# Engineering a nanobody against a probable molybdenum cofactor guanylyltransferase

The target was a probable molybdenum cofactor guanylyltransferase from Acidobacteriaceae.

Target sequence: MSALLSAEGFVLAGGQSSRMGRDKALLELAGKPLIFRALNTLRSAGLLAKIAGAKADLSPFSSVVPDEITDAGPLGGICSALEVAEADLIAFLPVDLPLIPASLIRILIEDAGLTGVAVTVPSLNGFAQTFPAVVRREASRVLRAELEAGRLGVFAAFRSLGVRVVPVEFVPLSDEHGWPAYRWFWNVNTPEDLARVESALSAG

Starting nanobody, numbered sequentially along the chain: QVQLQESGGGLVQAGGSLRLSCVASGRSISDMVTVWFRQAPGKERKFVAAIRDSKTSYAESVKGRFTISRDNAKNTVHLQMNSLKPEDTAVYYCHSYDFEIIKSYWGKGTQVTVSS

The predicted pose of the binder on its target:
């Protein structure tokens, strides 16, 4: 069919204040830093995984692509990553989505390769999720233009390119824990979020 | 075929020191990130320290007491553990991820026991 497309991954670890992004990425969930968990998810999906949007203190965990535009949100990190990426397809996983299964990442990459659409994201219960996202490297110029125009909304920028949505309910996948899919999309932004995810990891 | 071999564990009194080594064979550690984890019985493996090139990160519980370092010539990562406490008692595992072949490895672990 089409030529085999290469893929690589980036954990989005920055966005607003670089201090805030780095601090969150080192919070421990079940004994492991969020950055380690996010990188491990991408690596378990078979990807070389790098870090976008953080400054120097995450460099022990993988290569870091710094965010040159302060306060640009995740779109800044996405643009920086796409501009240095060498693969055809780039998977993005924010550090604050620790429960995304590697199998979902693999399915999104496969779908993106088959359809050729610039951006591929999942949906849950009919609601598209901005992340995890697979983005074709050539989308870099369009996304940079959105960023430079001050249009910082990531999903809006994705829509300007065309978005393929993959409903998680229609794919035969499960995570290693056997959880319902809504748990996959729990964000960790507050101590209460962390406690909720910790409780889920210790329960069945 | 990468193998990781930990050594340097043992019994030590609280306040003492130990130096763990993780020797890699098969591939160079210069292309890897190496992480020490520790596991108390019946517990999950917990992060201790990470090193890539000259950059390091530490768990809060060991910061200031433990130092991770790398010797590329000997293909070895070290964990210098000072001011040991009974709560440092665990099996210590080294874990390495190889960026060139996109593969990770675990060692078999080395026991550290800190008596009061």
């Amino acid at each position: 069919m089409s030529a085999l497309l290469s893929a690589e991954g980036f954990v989005l670890a920055g966005g607003q204040s670089s201090r805030m992004g780095r601090d969150k990425a080192l919070l421990e969930l079940a004994g492991k830093p969020l950055i380690f968990r996010a990188l491990n998810t991408l690596r378990s999906a078979g990807l070389l995984a790098k870090i976008a949007g953080a400054k120097a203190d995450l460099s022990p965990f993988s290569s870091v692509v710094p965010d040159e535009i302060t306060d640009a949100g995740p779109l800044g990190g996405i643009c920086s990553a796409l501009e240095v990426a060498e693969a055809d397809l780039i998977a993005f996983l924010p550090v604050d989505l620790p429960l995304i299964p590697a199998s979902l990442i693999r399915i999104l990459i496969e779908d993106a390769g088959l359809t050729g659409v610039a951006v591929t994201v999942p949906s849950l219960n009919g609601f598209a999720q901005t992340f995890p996202a697979v983005v074709r490297r050539e989308a870099s110029r369009v996304l940079r233009a959105e960023l430079e125009a001050g249009r910082l909304g990531v999903f809006a920028a994705f829509r300007s390119l065309g978005v393929r949505v993959v409903p998680v309910e229609f794919v035969p996948l499960s995570d290693e824990h056997g959880w319902p899919a809504y748990r996959w999309f729990w964000n960790v932004n507050t101590p209460e979020d962390l406690a909720r995810v910790e409780s889920a990891l210790s329960a069945g | 075929q990468v193998q990781l071999q930990e050594s340097g564990g043992g019994l030590v009194q609280a306040g003492g020191s130990l130096r763990l080594s993780c020797v890699a064979s098969g591939r160079s550690i210069s292309d890897m990130v190496t992480v020490w984890f520790r596991q108390a019985p019946g517990k999950e493996r917990k992060f201790v320290a990470a090193i890539r090139d000259s950059k390091t990160s530490y768990a809060e519980s060991v910061k200031g007491r433990f130092t991770i370092s790398r010797d590329n010539a000997k293909n070895t990562v070290h964990l210098q553990m000072n001011s040991l406490k009974p709560e440092d008692t665990a099996v210590y595992y080294c874990h390495s991820y190889d960026f060139e072949i996109i593969k990770s490895y675990w060692g078999k672990g080395t026991q550290v026991t800190v008596s009061s």

All structures and binding outcomes described here were computed, not measured.

## 1. I102L

In a word, the prediction for I102L was better, and by a wide margin. In the binder's CDR3 loop, isoleucine had only grazed target G46, L47 and L48, whereas leucine settled against L48. The two side chains are equal in size, so moving the branch farther from the backbone probably improved the fit to this hydrophobic loop. The mutant became the incumbent.

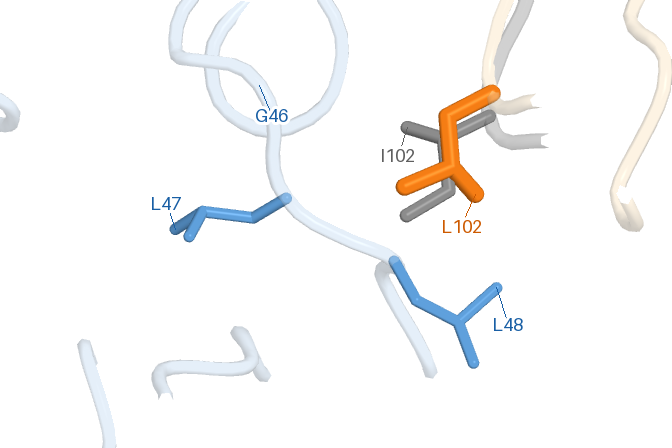
I102L beside target G46, L47 and L48, with the old side chain gray, the new one orange and target residues blue. Throughout, dashed lines are the polar contacts of just the one model drawn; a bond that most other predictions lack is treated as absent in the text.

## 2. L102V

Set against the target, L102V showed a large loss in predicted affinity. Valine lay against target G46 instead of L48, and binder F99 lost contact with target S62. Shorter than leucine and branched near the backbone, valine seemed unable to reach L48 properly. The incumbent kept L102.

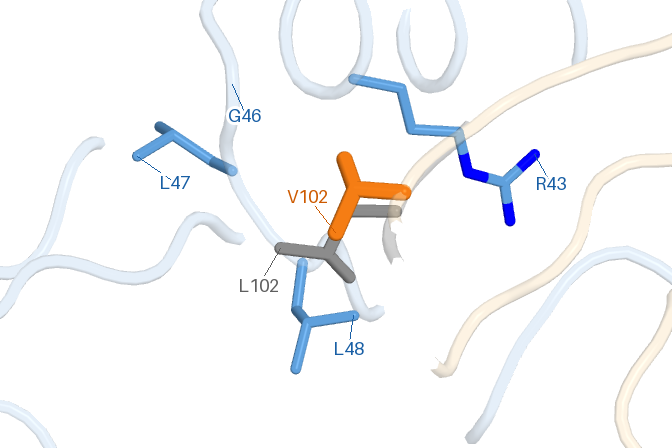
L102V beside target R43, G46, L47 and L48.

## 3. Y97L

The computed verdict on Y97L, also in CDR3, was strongly detrimental. Leucine rested against helical target residue R43, as tyrosine had, but neighboring contacts shifted: binder L102 gained target G46 and L47, while binder F99 lost target L48. The aromatic ring may have helped position this version of CDR3, and Y97 was retained.

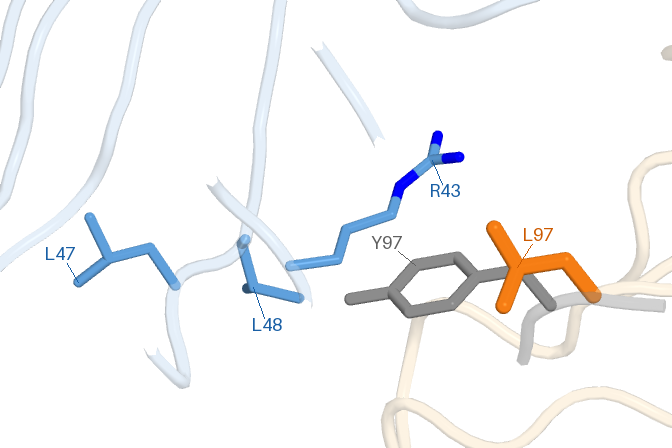
Y97L with target R43, L47 and L48.

## 4. F99I/E100T/L102N/S104D

In predicted binding, the CDR3 mutant F99I/E100T/L102N/S104D was improved. N102 preserved leucine's contact with target L48, leaned against target R43 and hydrogen-bonded to its backbone. F99 had touched target L48 and S62, whereas I99 only skimmed the surface. Position 100 gained a marginal contact with L48, and position 104 still had no steady partner.

Elsewhere, binder V33 met target F61, and binder Y97 formed a hydrogen bond to R43. The new polar contacts plausibly helped, but no single mutation could be credited. All four entered the incumbent.

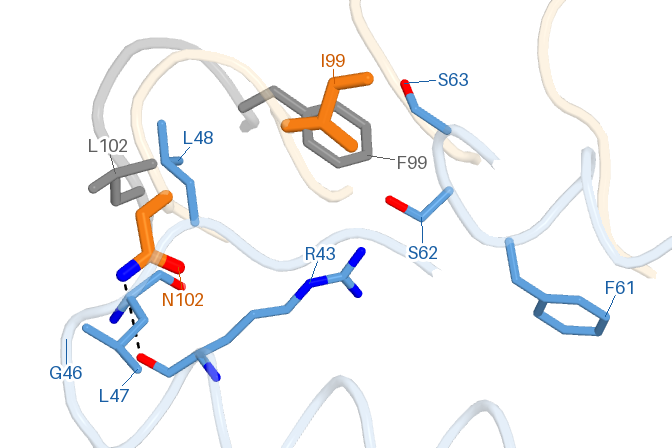
L102N and F99I with target R43, G46, L47, L48, F61, S62 and S63.

## 5. Y97L

Summed up in a word, the prediction for Y97L on this incumbent was better. Leucine stayed against target R43, although the hydrogen bonds from binder positions 97 and 102 to that residue disappeared, as did binder H95's contact with target F36. In exchange, binder K55 formed a salt bridge with target D57, binder E60 made a backbone hydrogen bond with target E28, and binder I99 reached target S62.

The mutation that had hurt in mutant 3 thus helped among different neighbors, perhaps by letting the remodelled CDR3 seat differently. L97 was carried forward.

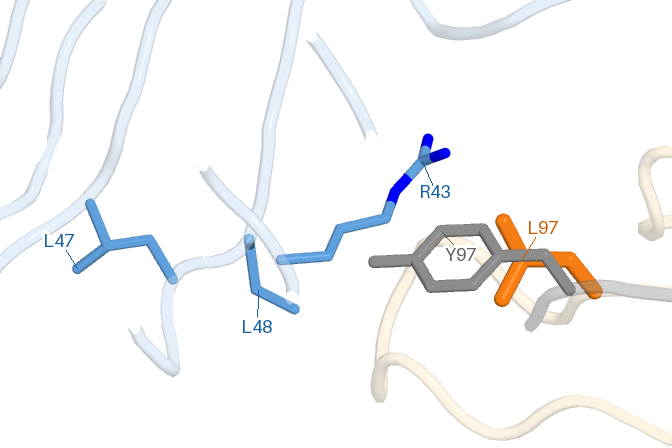
Y97L beside target R43, L47 and L48.

## 6. N102D

Modelled against the target, N102D gave a large loss in affinity. Asparagine had touched target R43 and L48 and, in this incumbent, hydrogen-bonded to the backbone of target L47. Aspartate kept only the R43 contact, and binder V33, R45 and K55 also lost interactions. The two residues have similar shapes, so the likely cause was replacing an amide, which can donate a hydrogen bond to a backbone carbonyl, with a charged group that cannot. N102 stayed.

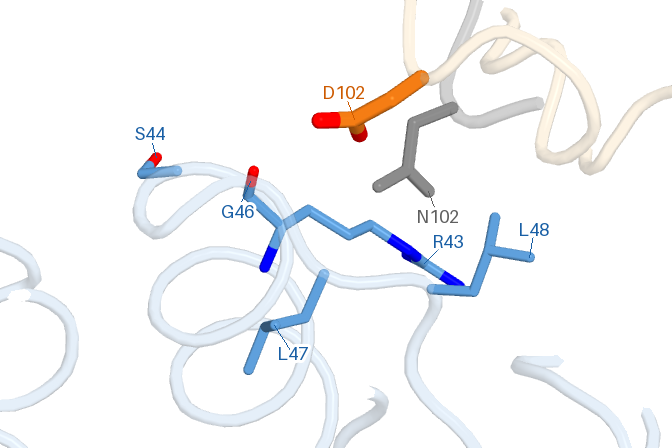
N102D with target R43, S44, G46, L47 and L48.

## 7. I51R/T56Q/S57N/A59N

For I51R/T56Q/S57N/A59N, in CDR2, the predicted verdict was strongly detrimental. Positions 51 and 56 still only brushed target P60, and N57 lay against target P60 and F61 as serine had. N59 gained a hydrogen bond to target E28, which alanine had scarcely reached, but binder E60 lost its backbone hydrogen bond there. That trade neither explained so large a drop nor singled out a mutation. The incumbent stood.

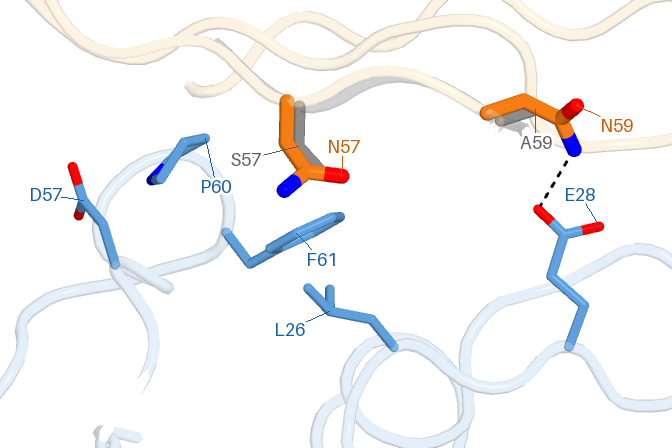
S57N and A59N with target L26, E28, D57, P60 and F61.

## 8. L97S

As for binding, L97S was predicted to be impaired. Serine hardly reached target R43, against which leucine had rested. Binder H95 regained target F36 and binder N102 regained its bond to the R43 backbone, but N102 left target L48, and the binder's K55 salt bridge and E60 backbone bond vanished. Position 97 apparently needed enough bulk to cover the arginine's aliphatic stem, and L97 remained.

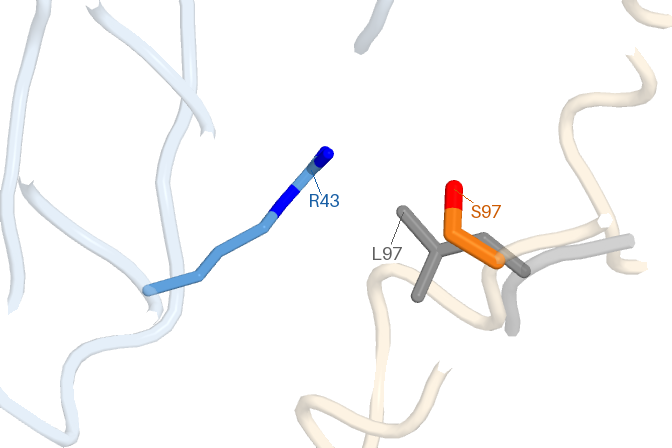
L97S beside target R43.

## 9. I99V

The one-word forecast for I99V was worse. Isoleucine had sat against target S62, whereas valine made only glancing contacts with target R43 and L48. Removing one carbon probably left the side chain too short, and the incumbent kept I99.

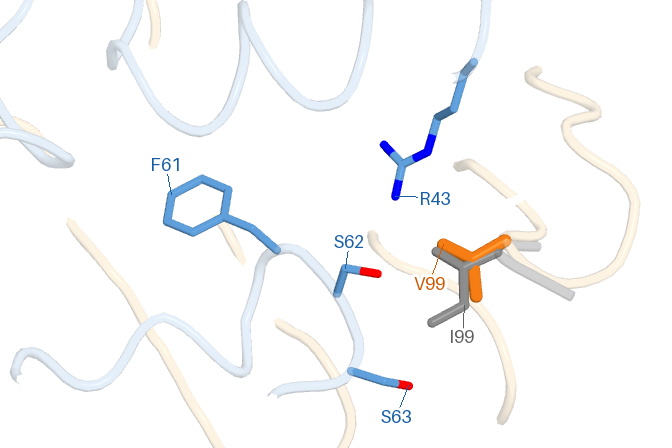
I99V with target R43, F61, S62 and S63.

## 10. I99M

Assessed against the target, I99M showed a large loss in computed affinity. Methionine maintained the contact with target S62, but binder E60 lost its backbone hydrogen bond with target E28. Reaching S62 was evidently insufficient. A flexible, unbranched chain may have supported the loop less well, although the contacts did not account for the size of the loss. The mutant was set aside.

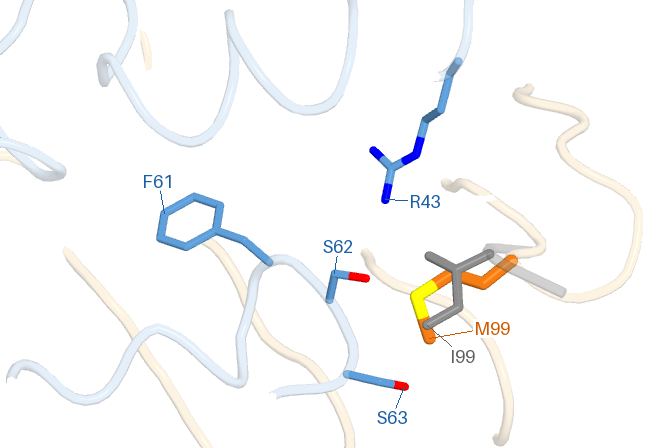
I99M with target R43, F61, S62 and S63.

## 11. I51W

The computed verdict on I51W was inconsequential. Tryptophan, like isoleucine, merely grazed target P60. This CDR2 side chain probably lay too far outside the interface for added bulk to matter, and the incumbent retained I51.

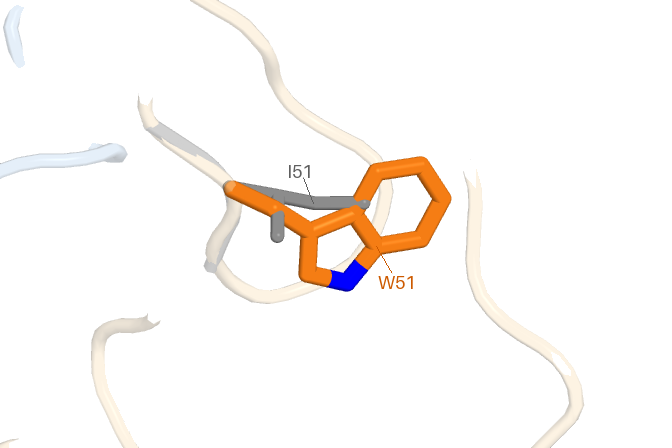
I51W, with no target residue near enough to be drawn.

## 12. N102I

In expected binding, the N102I mutant was impaired. Isoleucine lay along target G46, L47 and L48, and both it and binder I101 made backbone hydrogen bonds with target R43. However, asparagine's bond to the L47 backbone was gone, together with binder V33's contact with target F61 and binder E60's bond to target E28. Broader hydrophobic contact seemingly could not repay those losses, so N102 stayed.

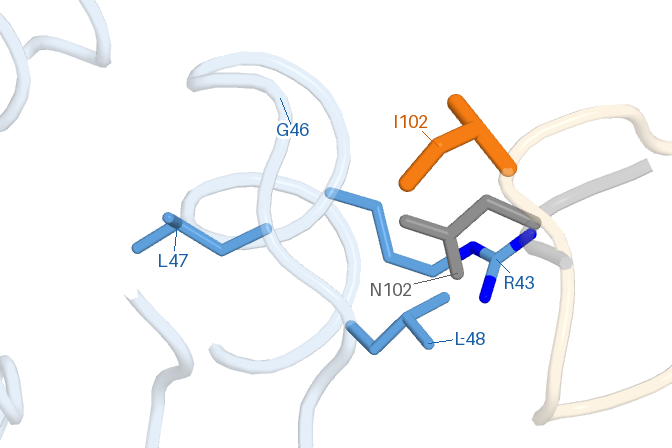
N102I beside target R43, G46, L47 and L48.

## 13. N102S

Put briefly, the prediction for N102S was much worse. Serine kept the hydrogen bond to the backbone of target L47 but no longer rested against target R43 or L48. Binder I99 also lost target S62, and binder E60 lost its bond to target E28. A hydrogen bond alone therefore seemed inadequate without a side chain large enough to fill the site. The incumbent was unchanged.

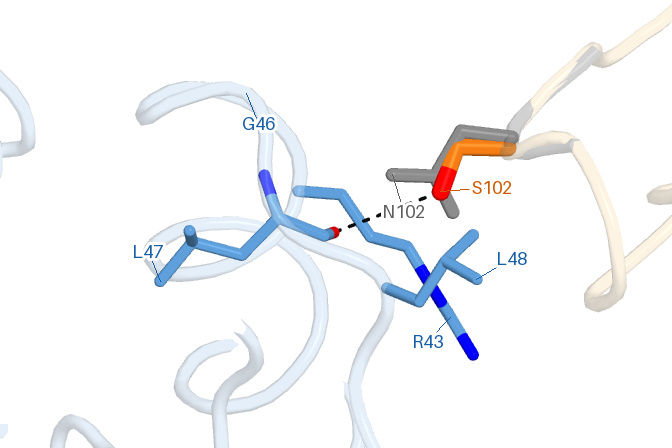
N102S beside target R43, G46, L47 and L48.

## 14. I99L

Evaluated against the target, I99L gave a loss in predicted affinity. Leucine still touched target S62, but binder N102 traded its contact with target L48 for a hydrogen bond to the backbone of target R43. Moving the branch point may have nudged the rest of CDR3, and I99 was kept.

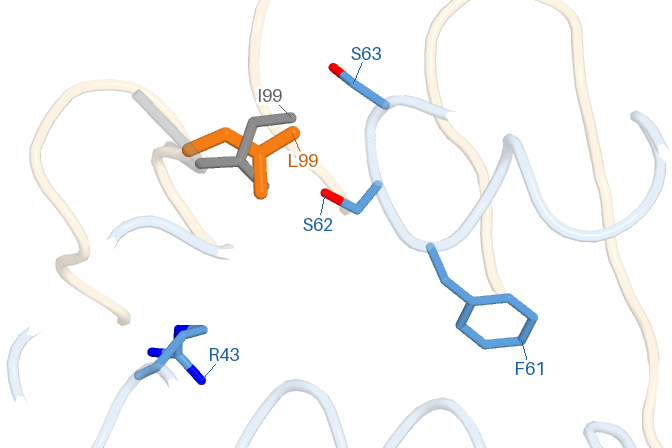
I99L with target R43, F61, S62 and S63.

## 15. I99T

The predicted verdict on I99T was detrimental. Threonine replaced the steady contact with target S62 with faint contacts to target L48 and S62, and the binder lost its K55 salt bridge and E60 backbone bond. Although branched like isoleucine, threonine was probably too short, as valine had seemed, and it is also more polar. The incumbent stood.

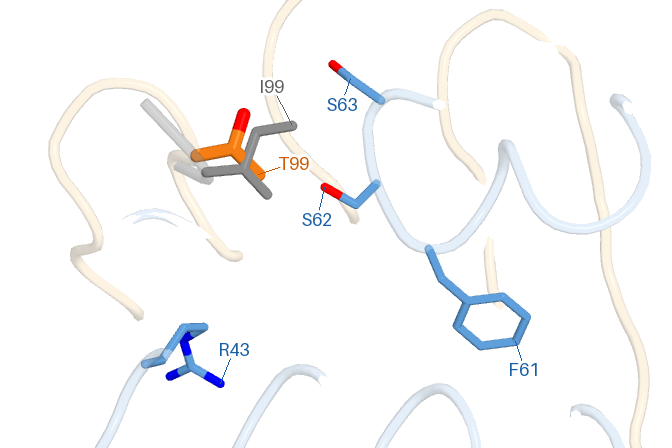
I99T with target R43, F61, S62 and S63.

## The final design and the target's preferences

Mutant 5 was the best design overall, with predicted binding far better than the starting nanobody's and a confidently modelled interface. Relative to the start, it carried Y97L/F99I/E100T/I102N/S104D.

Final sequence: QVQLQESGGGLVQAGGSLRLSCVASGRSISDMVTVWFRQAPGKERKFVAAIRDSKTSYAESVKGRFTISRDNAKNTVHLQMNSLKPEDTAVYYCHSLDITINKDYWGKGTQVTVSS

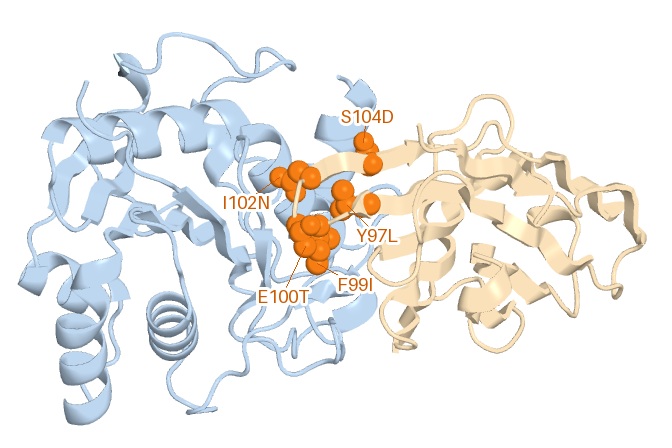
The final complex, with the target pale blue, the binder pale orange and side chains that differ from the start as orange spheres.

The predictions favored a broad interface. Binder V33, F47, A50 and S57 gathered around target F61, while framework residues F37, R45, K46 and F47 engaged target G31, K32, P33 and F36. Binder R52 hydrogen-bonded to target S59, S62 and S63, and binder K55 and E60 formed salt bridges with target D57 and R22, respectively. None of these binder positions was mutated alone, so their importance was inferred from the structure.

In CDR3, the predictions favored a substantial side chain at 97 against target R43, with leucine preferred to tyrosine only after the neighboring mutations. At 99 they favored isoleucine beside target S62 over shorter, unbranched or differently branched residues. At 102 they favored a side chain that rested on target L48: leucine in the original loop, and in the final loop asparagine, which also bonded to the backbone of target L47. They disfavored serine at 97, small or acidic residues at 102, and the combined CDR2 mutations, while extra bulk at 51 offered no gain.